# Reading a minibinder's interface with a cytochrome c domain

The starting design is a helical minibinder of 83 residues that lays its first two helices against a cytochrome c domain-containing protein from Zetaproteobacteria.

Target: MKKMMQLGLVISTVLMGATVTYANDAAEGIDAAKLFKKKCAMCHAIDKNKTGPAVKGMNSDSEALRSAITNGQNRMPKFGEKFSAEEIDALVLYIQAQK

Starting binder: SPEFLIPIISENLEVDDPDQIEGFAENIVDMLMQGLGEPMSDKKKRRYAKRIKKALSEGKSEKDKIREAKKILSEFRDAVLNQ

Structure prediction before any mutation:
């Protein structure tokens, strides 16, 4: 790694934003749209039901979303051991933003 | 049983983004392992996911993709049951 991490997108740098710092700190360096596209979008579309419910039809409660992603439900795989808590929080915010 | 996964795969054959296909292949393996209730090493899971990704990326037709995925999932089930 280069000293200073001068060019890299570096997780070790503090947040670029100021206002929702504690939430954005948890999501720093996480591209939730990319993560959703890679791990969620084959079963969840934004506007229509597929294998799973459309994002716009989901329960938007933060704890309900966090629990479903962490623990899985029915045929949805659990992600609690595959995603960090920060990645899960970023996905929750992303899902809520699509409603 | 791997049979429940075939409709899920069939619904998503139009996807051509390699990262999406990779994530889907990993999810499919995890869903089958979760359904079988038996653990498998991460190394073996990655090997089967790579094969599913290849089948979905390189298949010449939807029929070929489904046939290869079904074969790979059956081999995975058998590998889980024989460990």
């Amino acid at each position: 790694m280069k000293k200073m991490m001068q060019l890299g997108l570096v997780i070790s740098t503090v947040l670029m934003g100021a206002t929702v710092t504690y939430a954005n700190d948890a999501a720093e360096g996480i591209d939730a749209a990319k993560l959703f596209k890679k791990k969620c979008a084959m079963c969840h579309a934004i506007d229509k039901n597929k294998t799973g419910p459309a994002v716009k039809g989901m329960n938007s409660d933060s704890e309900a979303l966090r629990s479903a992603i962490t623990n899985g439900q029915n045929r949805m795989p659990k992600f609690g051991e595959k995603f960090s808590a920060e990645e899960i929080d970023a996905l929750v915010l992303y899902i809520q933003a699509q409603k | 049983s791997p049979e429940f996964l075939i409709p899920i795969i069939s619904e998503n054959l139009e996807v051509d983004d390699p990262d999406q296909i990779e994530g889907f292949a990993e999810n499919i393996v995890d869903m089958l392992m979760q359904g079988l209730g038996e653990p498998m090493s991460d190394k073996k899971k990655r090997r089967y996911a790579k094969r599913i990704k290849k089948a979905l990326s390189e298949g010449k037709s939807e029929k070929d993709k489904i046939r290869e995925a079904k074969k790979i999932l059956s081999e995975f089930r058998d590998a889980v049951l024989n460990q």

Helix 1 lies along the target's Met42, Lys50, Thr51 and Arg75. Helix 2 and the loop before it present acidic side chains to target Lys37, Lys38, Lys39 and Lys82, while the binder's Phe24 rests on target Met42. All structures and binding outcomes here are computer predictions, not measurements. Each variant mutates the binder and is compared with the working design, the best so far.

## Around the target's Met42 and Thr51

Is this binder improved by Asn12Phe with Asp19Glu? It appears not; predicted binding worsens. In helix 1, Asn12 hydrogen-bonds to target Lys50 and the backbone of Met42, whereas phenylalanine keeps only nonpolar contact with Met42. In helix 2, Glu19 gains a salt bridge to target Lys34. The lost hydrogen bonds may outweigh that gain, though the mutations are not separated.

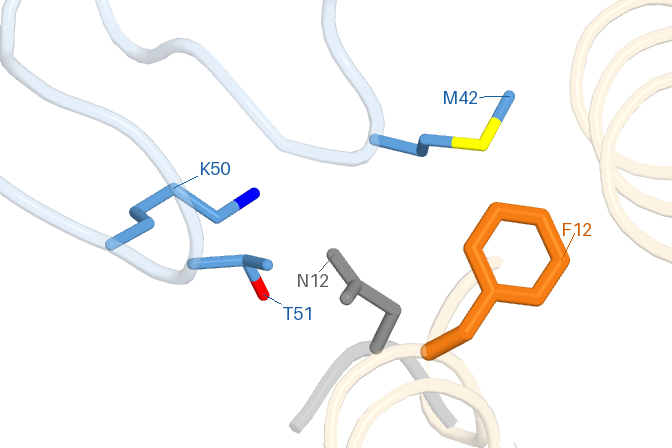
Asn12Phe beside target Met42, Lys50 and Thr51, with the old side chain gray, the new one orange and target residues blue. Each close-up shows one of several predicted models, with close polar atoms joined by dashes; the text follows the consensus of the predictions, so the two can differ.

We need a binder at least as good as the working design, so does Phe24Leu clear that bar? Yes, and it is predicted to surpass it. Both side chains reach from helix 2 to target Met42, so the partner is unchanged; the smaller, aliphatic leucine may simply fit better. Leu24 is carried forward.

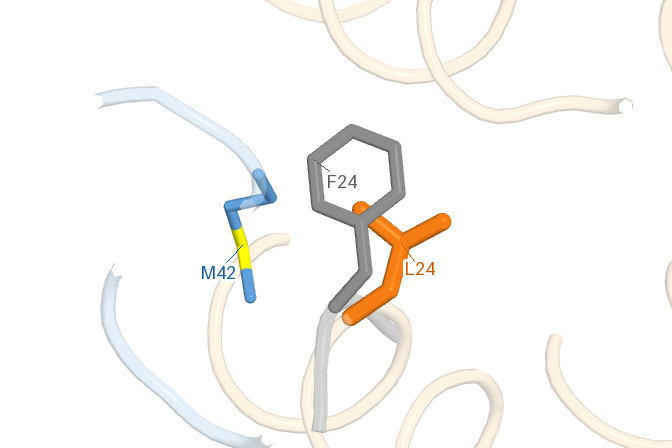
Phe24Leu next to target Met42.

Does Glu11Thr with Gln20Asn compromise recognition of the target? Yes, severely, in the prediction. Glu11 in helix 1 hydrogen-bonds to target Thr51, but threonine only grazes Lys50. Asn20 in helix 2 still touches target Lys37, while the binder's Asn27 loses target Phe79. Both side chains are shortened, so lost reach is a plausible cause at either position.

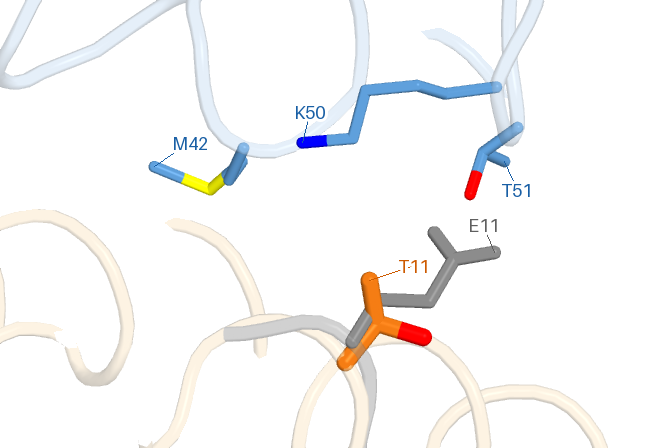
Glu11Thr near target Met42, Lys50 and Thr51.

## The margins of the interface

Is Met33Pro with Lys45Ile likely to harm binding? Yes, it is likely harmful. Isoleucine in helix 3 removes a positive charge near target Lys82, which ought to help, and position 33 has no lasting target contact with either residue. Proline, however, may distort helix 2, where Asn27 loses its contact with target Phe79 and a hydrogen bond to Lys39. The worth of Lys45Ile alone remains unknown.

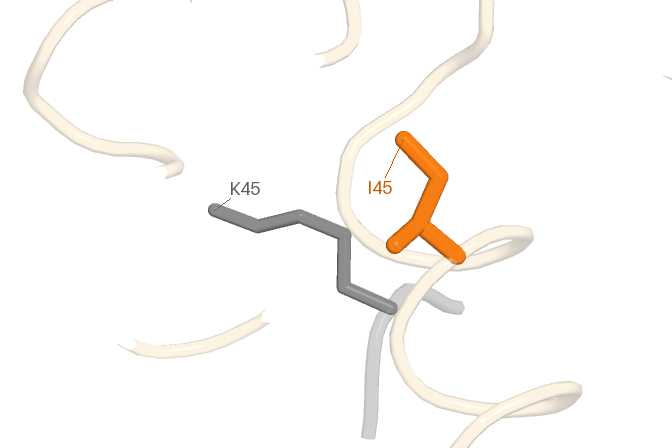
Lys45Ile, with the old binder laid onto the new pose and no target residue close enough to draw.

Does Val80Ala tend to improve or spoil binding? It tends to improve predicted binding. Neither valine nor alanine at this helix 4 position steadily touches the target, and the binder's Glu11 even loses its hydrogen bond to target Thr51. The contacts do not explain the gain. Ala80 joins Leu24 in the working design.

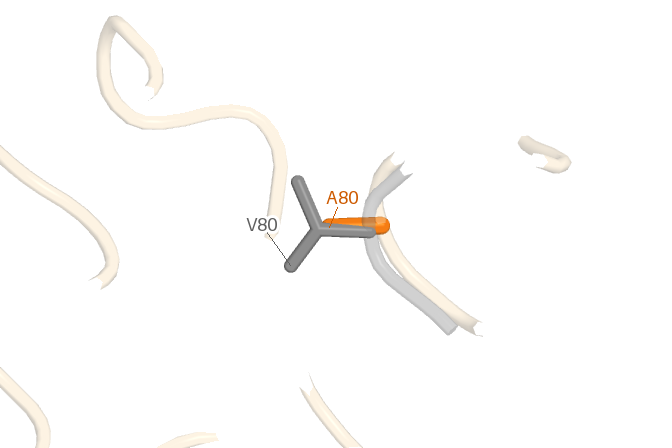
Val80Ala, with no target residue near enough to be shown.

## Facing the target's Lys38 and Met42

Where does the reversal Leu24Phe land relative to the working design? Below it, by prediction. The ring again rests on target Met42, and the binder gains a hydrogen bond from Asn12 to target Lys50 and a salt bridge from Asp17 to target Lys37. Leucine is nevertheless favored with either residue at position 80, suggesting that fit matters more here than added contacts.

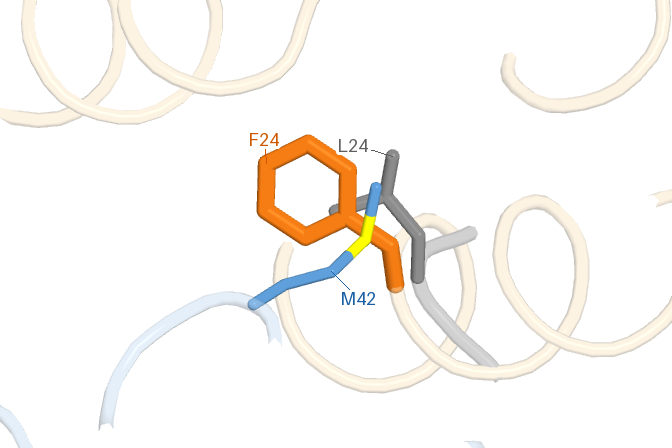
Leu24Phe against target Met42.

Is the binder improved by Gly23Tyr? It appears not; modelled binding worsens sharply. Gly23 in helix 2 sits just within reach of target Lys38, Lys39 and Met42. Tyrosine presses against Lys38 and the pose shifts. Helix 1 gains contacts, but Glu26 loses its salt bridge to target Lys39, and Asn27 loses that residue's backbone and Phe79. Having no side chain probably lets glycine bring the helix close.

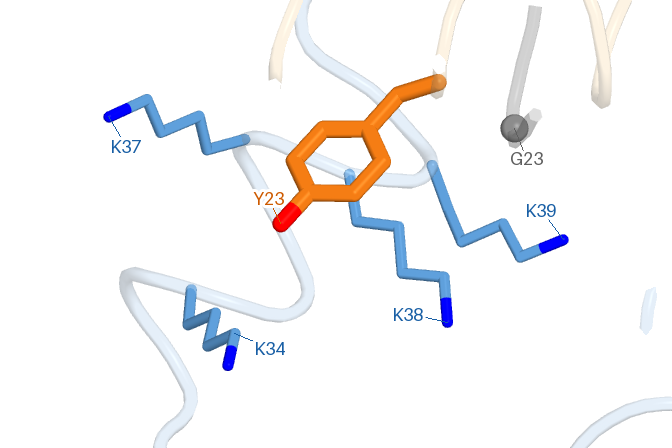
Gly23Tyr among target Lys34, Lys37, Lys38 and Lys39.

Does Asn12Phe with Gln34Asn at least match the working design? No, it is predicted to fall far short. Phe12 touches target Ala41 and Met42 but cannot keep the backbone hydrogen bond. Gln34 in helix 2 bonds to the backbone of target Met76 and Lys78, whereas the shorter asparagine merely brushes Met76 and Pro77. Each mutation removes a backbone anchor, so either could contribute.

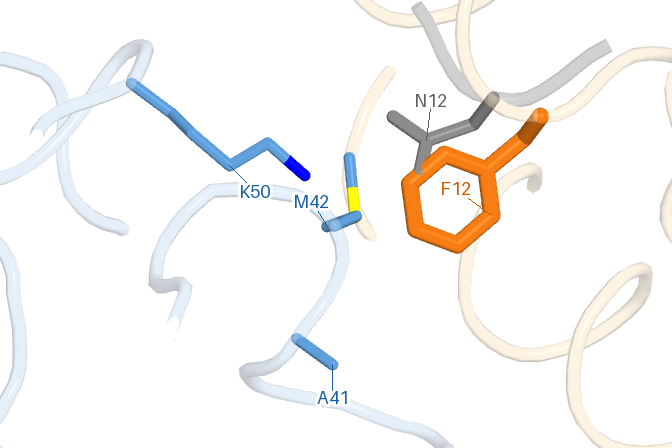
Asn12Phe beside target Ala41, Met42 and Lys50.

Does Asp19Phe with Gly23Ala compromise recognition? Yes, predicted recognition suffers badly. Phe19 gives up aspartate's faint contact with target Lys34 and Lys38, while Ala23 pushes against Lys38. The binder's Glu26 and Asn27 lose the same contacts as with Tyr23. That echo suggests even a methyl group crowds position 23, although Phe19 may share the blame.

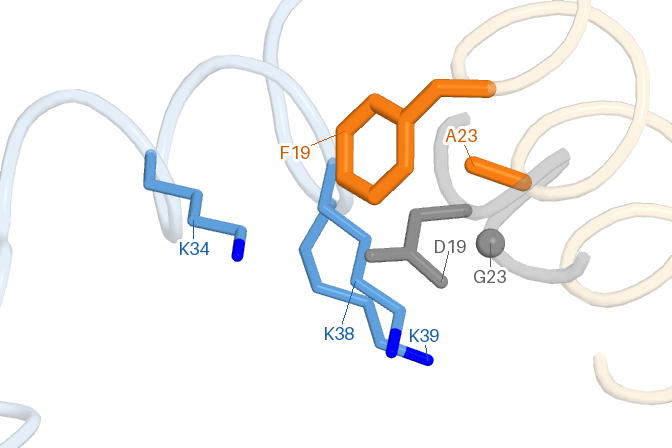
Gly23Ala and Asp19Phe near target Lys34, Lys38 and Lys39.

## Along helix 1

Is Glu11Lys likely to be harmful? Yes, binding is expected to weaken. In this working design, Glu11 only skims target Lys50 and Thr51, and lysine keeps just a light touch on Thr51. It brings a positive charge near target Lys50 without forming a hydrogen bond in return, which may account for the loss.

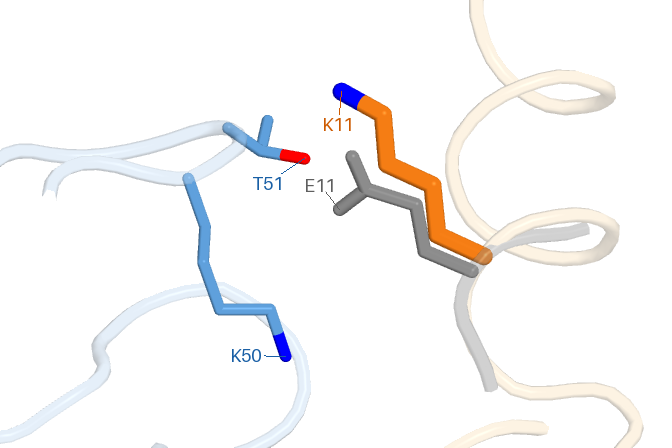
Glu11Lys near target Lys50 and Thr51.

And does Ile8Ala improve binding or spoil it? It spoils predicted binding, by a wide margin. Isoleucine lies against target Cys43 and Thr51, but alanine reaches only Thr51. The binder's Glu11 regains its hydrogen bond to Thr51, while Asn27 loses target Phe79. Helix 1 seems to need nonpolar bulk here to fill the space between the proteins.

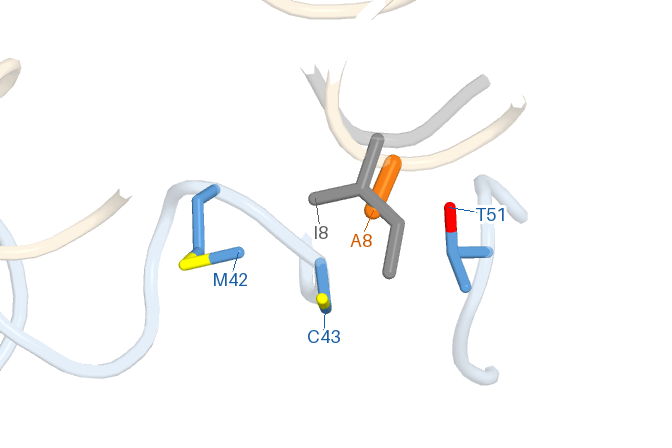
Ile8Ala facing target Met42, Cys43 and Thr51.

## The far end of helix 2

Where does Asp30Trp land relative to the working design? Far below it in the prediction. Aspartate forms a salt bridge with target Lys82; tryptophan can lean on that lysine but cannot pair with its charge. New hydrogen bonds from the binder's Glu11 and Asn12 evidently do not compensate.

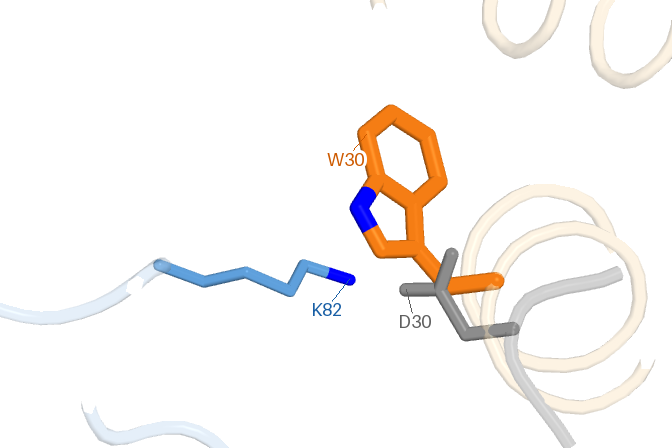
Asp30Trp beside target Lys82.

Is the binder improved by Asp30Ala? It appears not; predicted binding worsens, though less than with tryptophan. Alanine also loses the salt bridge to target Lys82 and makes no steady contact instead. Together, these variants suggest that the charge pair matters and that a bulky replacement carries a further cost.

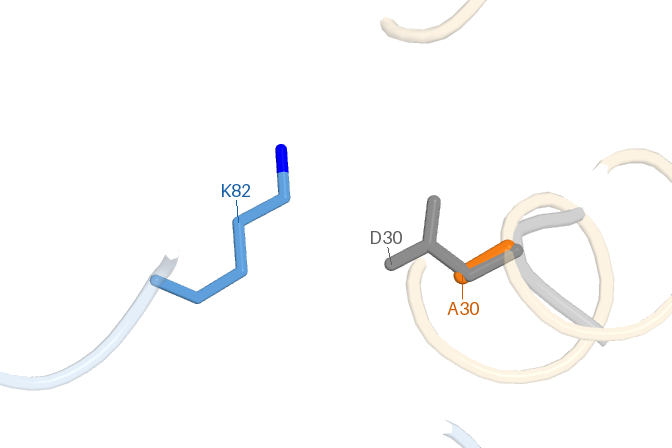
Asp30Ala beside target Lys82.

Does Gln34Val meet the standard set by the working design? No, it is expected to fall well short. Glutamine's amide hydrogen-bonds to the backbone of target Met76 and Lys78. Valine is short and nonpolar and makes no lasting contact, probably leaving this end of the helix poorly anchored.

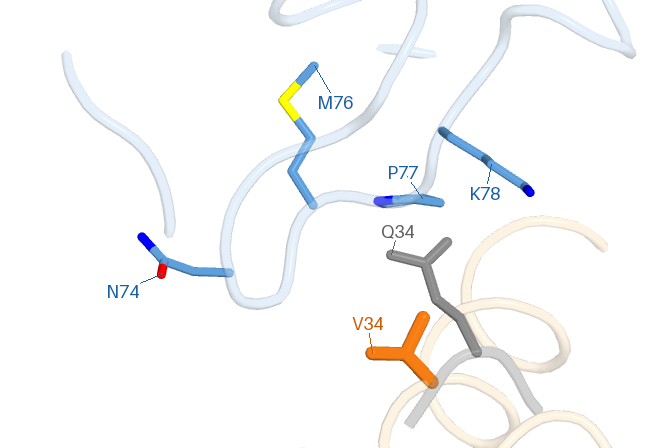
Gln34Val near target Asn74, Met76, Pro77 and Lys78.

Does Gln34Ile compromise recognition? Yes, in the model it does, though less than valine. The same backbone hydrogen bonds disappear, but isoleucine reaches target Pro77, as does the binder's Asp30. Nonpolar contact may recover part of the loss. Still, the position seems to call for both length and a polar tip, which valine, isoleucine and asparagine all fail to combine.

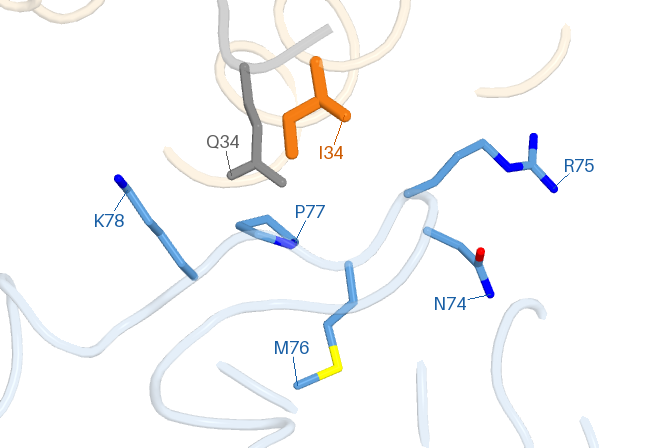
Gln34Ile near target Arg75, Met76, Pro77 and Lys78.

## From the target's Thr51 to Lys37

Is Glu11Arg with Leu24Met likely to be harmful? No, it is likely beneficial. Arg11 hydrogen-bonds to target Thr51, which Lys11 did not, and flexible Met24 keeps the contact with target Met42. The binder's Ile8 moves from target Cys43 to Met42, Asn12 bonds to target Lys50, and Asp17 pairs with target Lys37, although Asn27 loses target Phe79. Neither mutation can be credited alone, and both enter the working design.

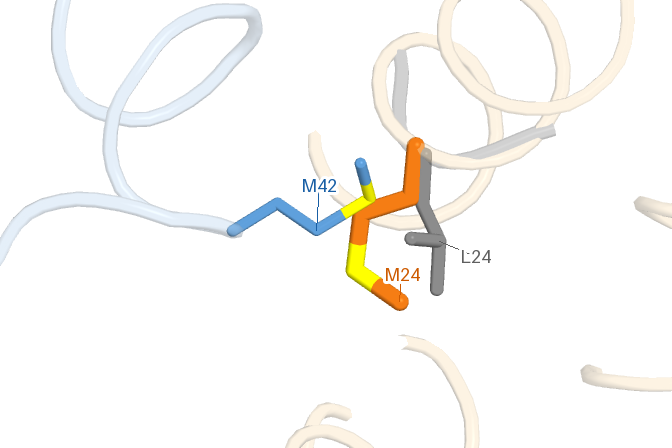
Leu24Met against target Met42.

Does Gln20Ser with Asn27Arg tend to improve or spoil binding? It tends to spoil predicted binding, drastically. In the working design, Gln20 rests against target Lys37, while Asn27 touches target Met42 and hydrogen-bonds to the side chain and backbone of Lys39. The variant cannot be placed reliably, so its contacts are unknown. A large, positive arginine may clash among these lysines, but serine's shorter reach could also matter.

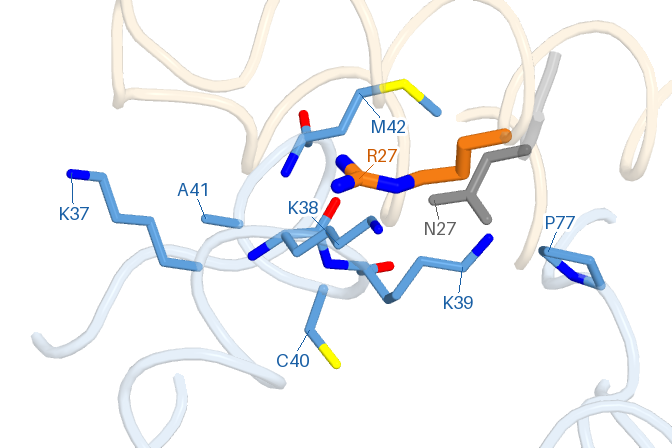
Asn27Arg, with the variant laid onto the earlier pose, near target Lys37, Lys38, Lys39, Met42 and Pro77.

Where does Asp17Ala land relative to the working design? Far below it, as predicted binding goes. Asp17, in the loop before helix 2, forms a salt bridge with target Lys37 that alanine cannot make, and the modelled binding arrangement becomes uncertain. Earlier working designs lacked that bridge, so the aspartate may also help shape the loop or offset the target's positive charge.

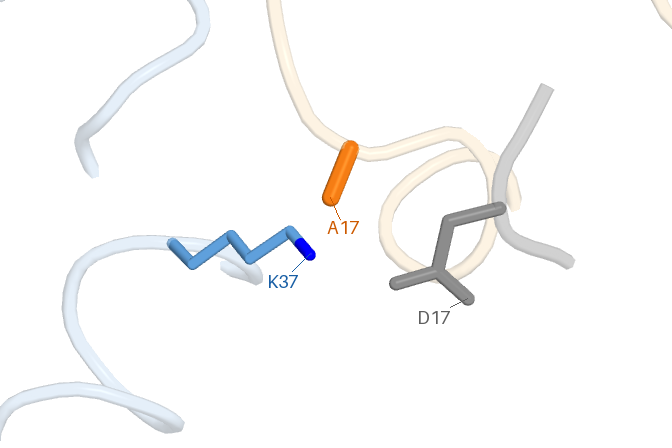
Asp17Ala, with the variant laid onto the earlier pose, beside target Lys37.

## What this target wants from a binder

The best design differs from the start by Glu11Arg, Phe24Met and Val80Ala. It is predicted to bind far better, with a confidently modelled interface.

Final binder: SPEFLIPIISRNLEVDDPDQIEGMAENIVDMLMQGLGEPMSDKKKRRYAKRIKKALSEGKSEKDKIREAKKILSEFRDAALNQ

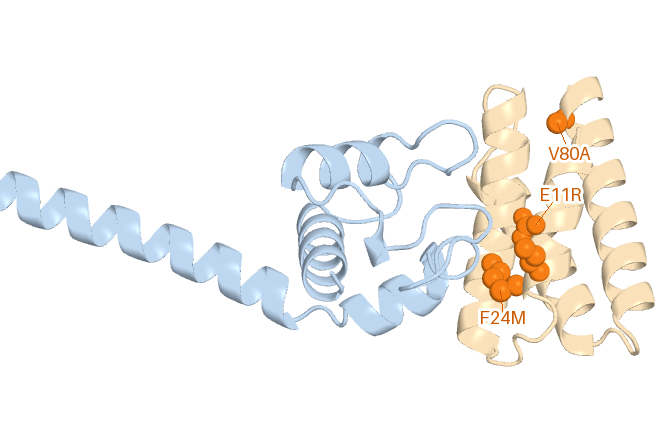
The whole final complex, with the target pale blue, the binder pale orange and side chains that differ from the start as orange spheres.

The predictions favor an acidic face against the target's lysines. Single mutations support Asp17 opposite target Lys37 and Asp30 opposite Lys82. The binder's Asp19 and Glu22 also pair with target Lys38, and Glu26 with Lys39, though none is tested alone.

Around target Met42, they favor nonpolar bulk at binder position 8, leucine at 24 (or methionine alongside Arg11), and glycine at 23. They also favor amides that reach the target's backbone: clearly Gln34, and more tentatively Asn12 and Asn27, which change only in pairs. Ala80 is favored for reasons the contacts do not reveal.

The predictions argue against crowding position 23, trimming Ile8, removing the charge at 17 or 30, placing phenylalanine at 24 or lysine at 11, and trading backbone hydrogen bonds for nonpolar contact. Proline within helix 2 is suspect as well.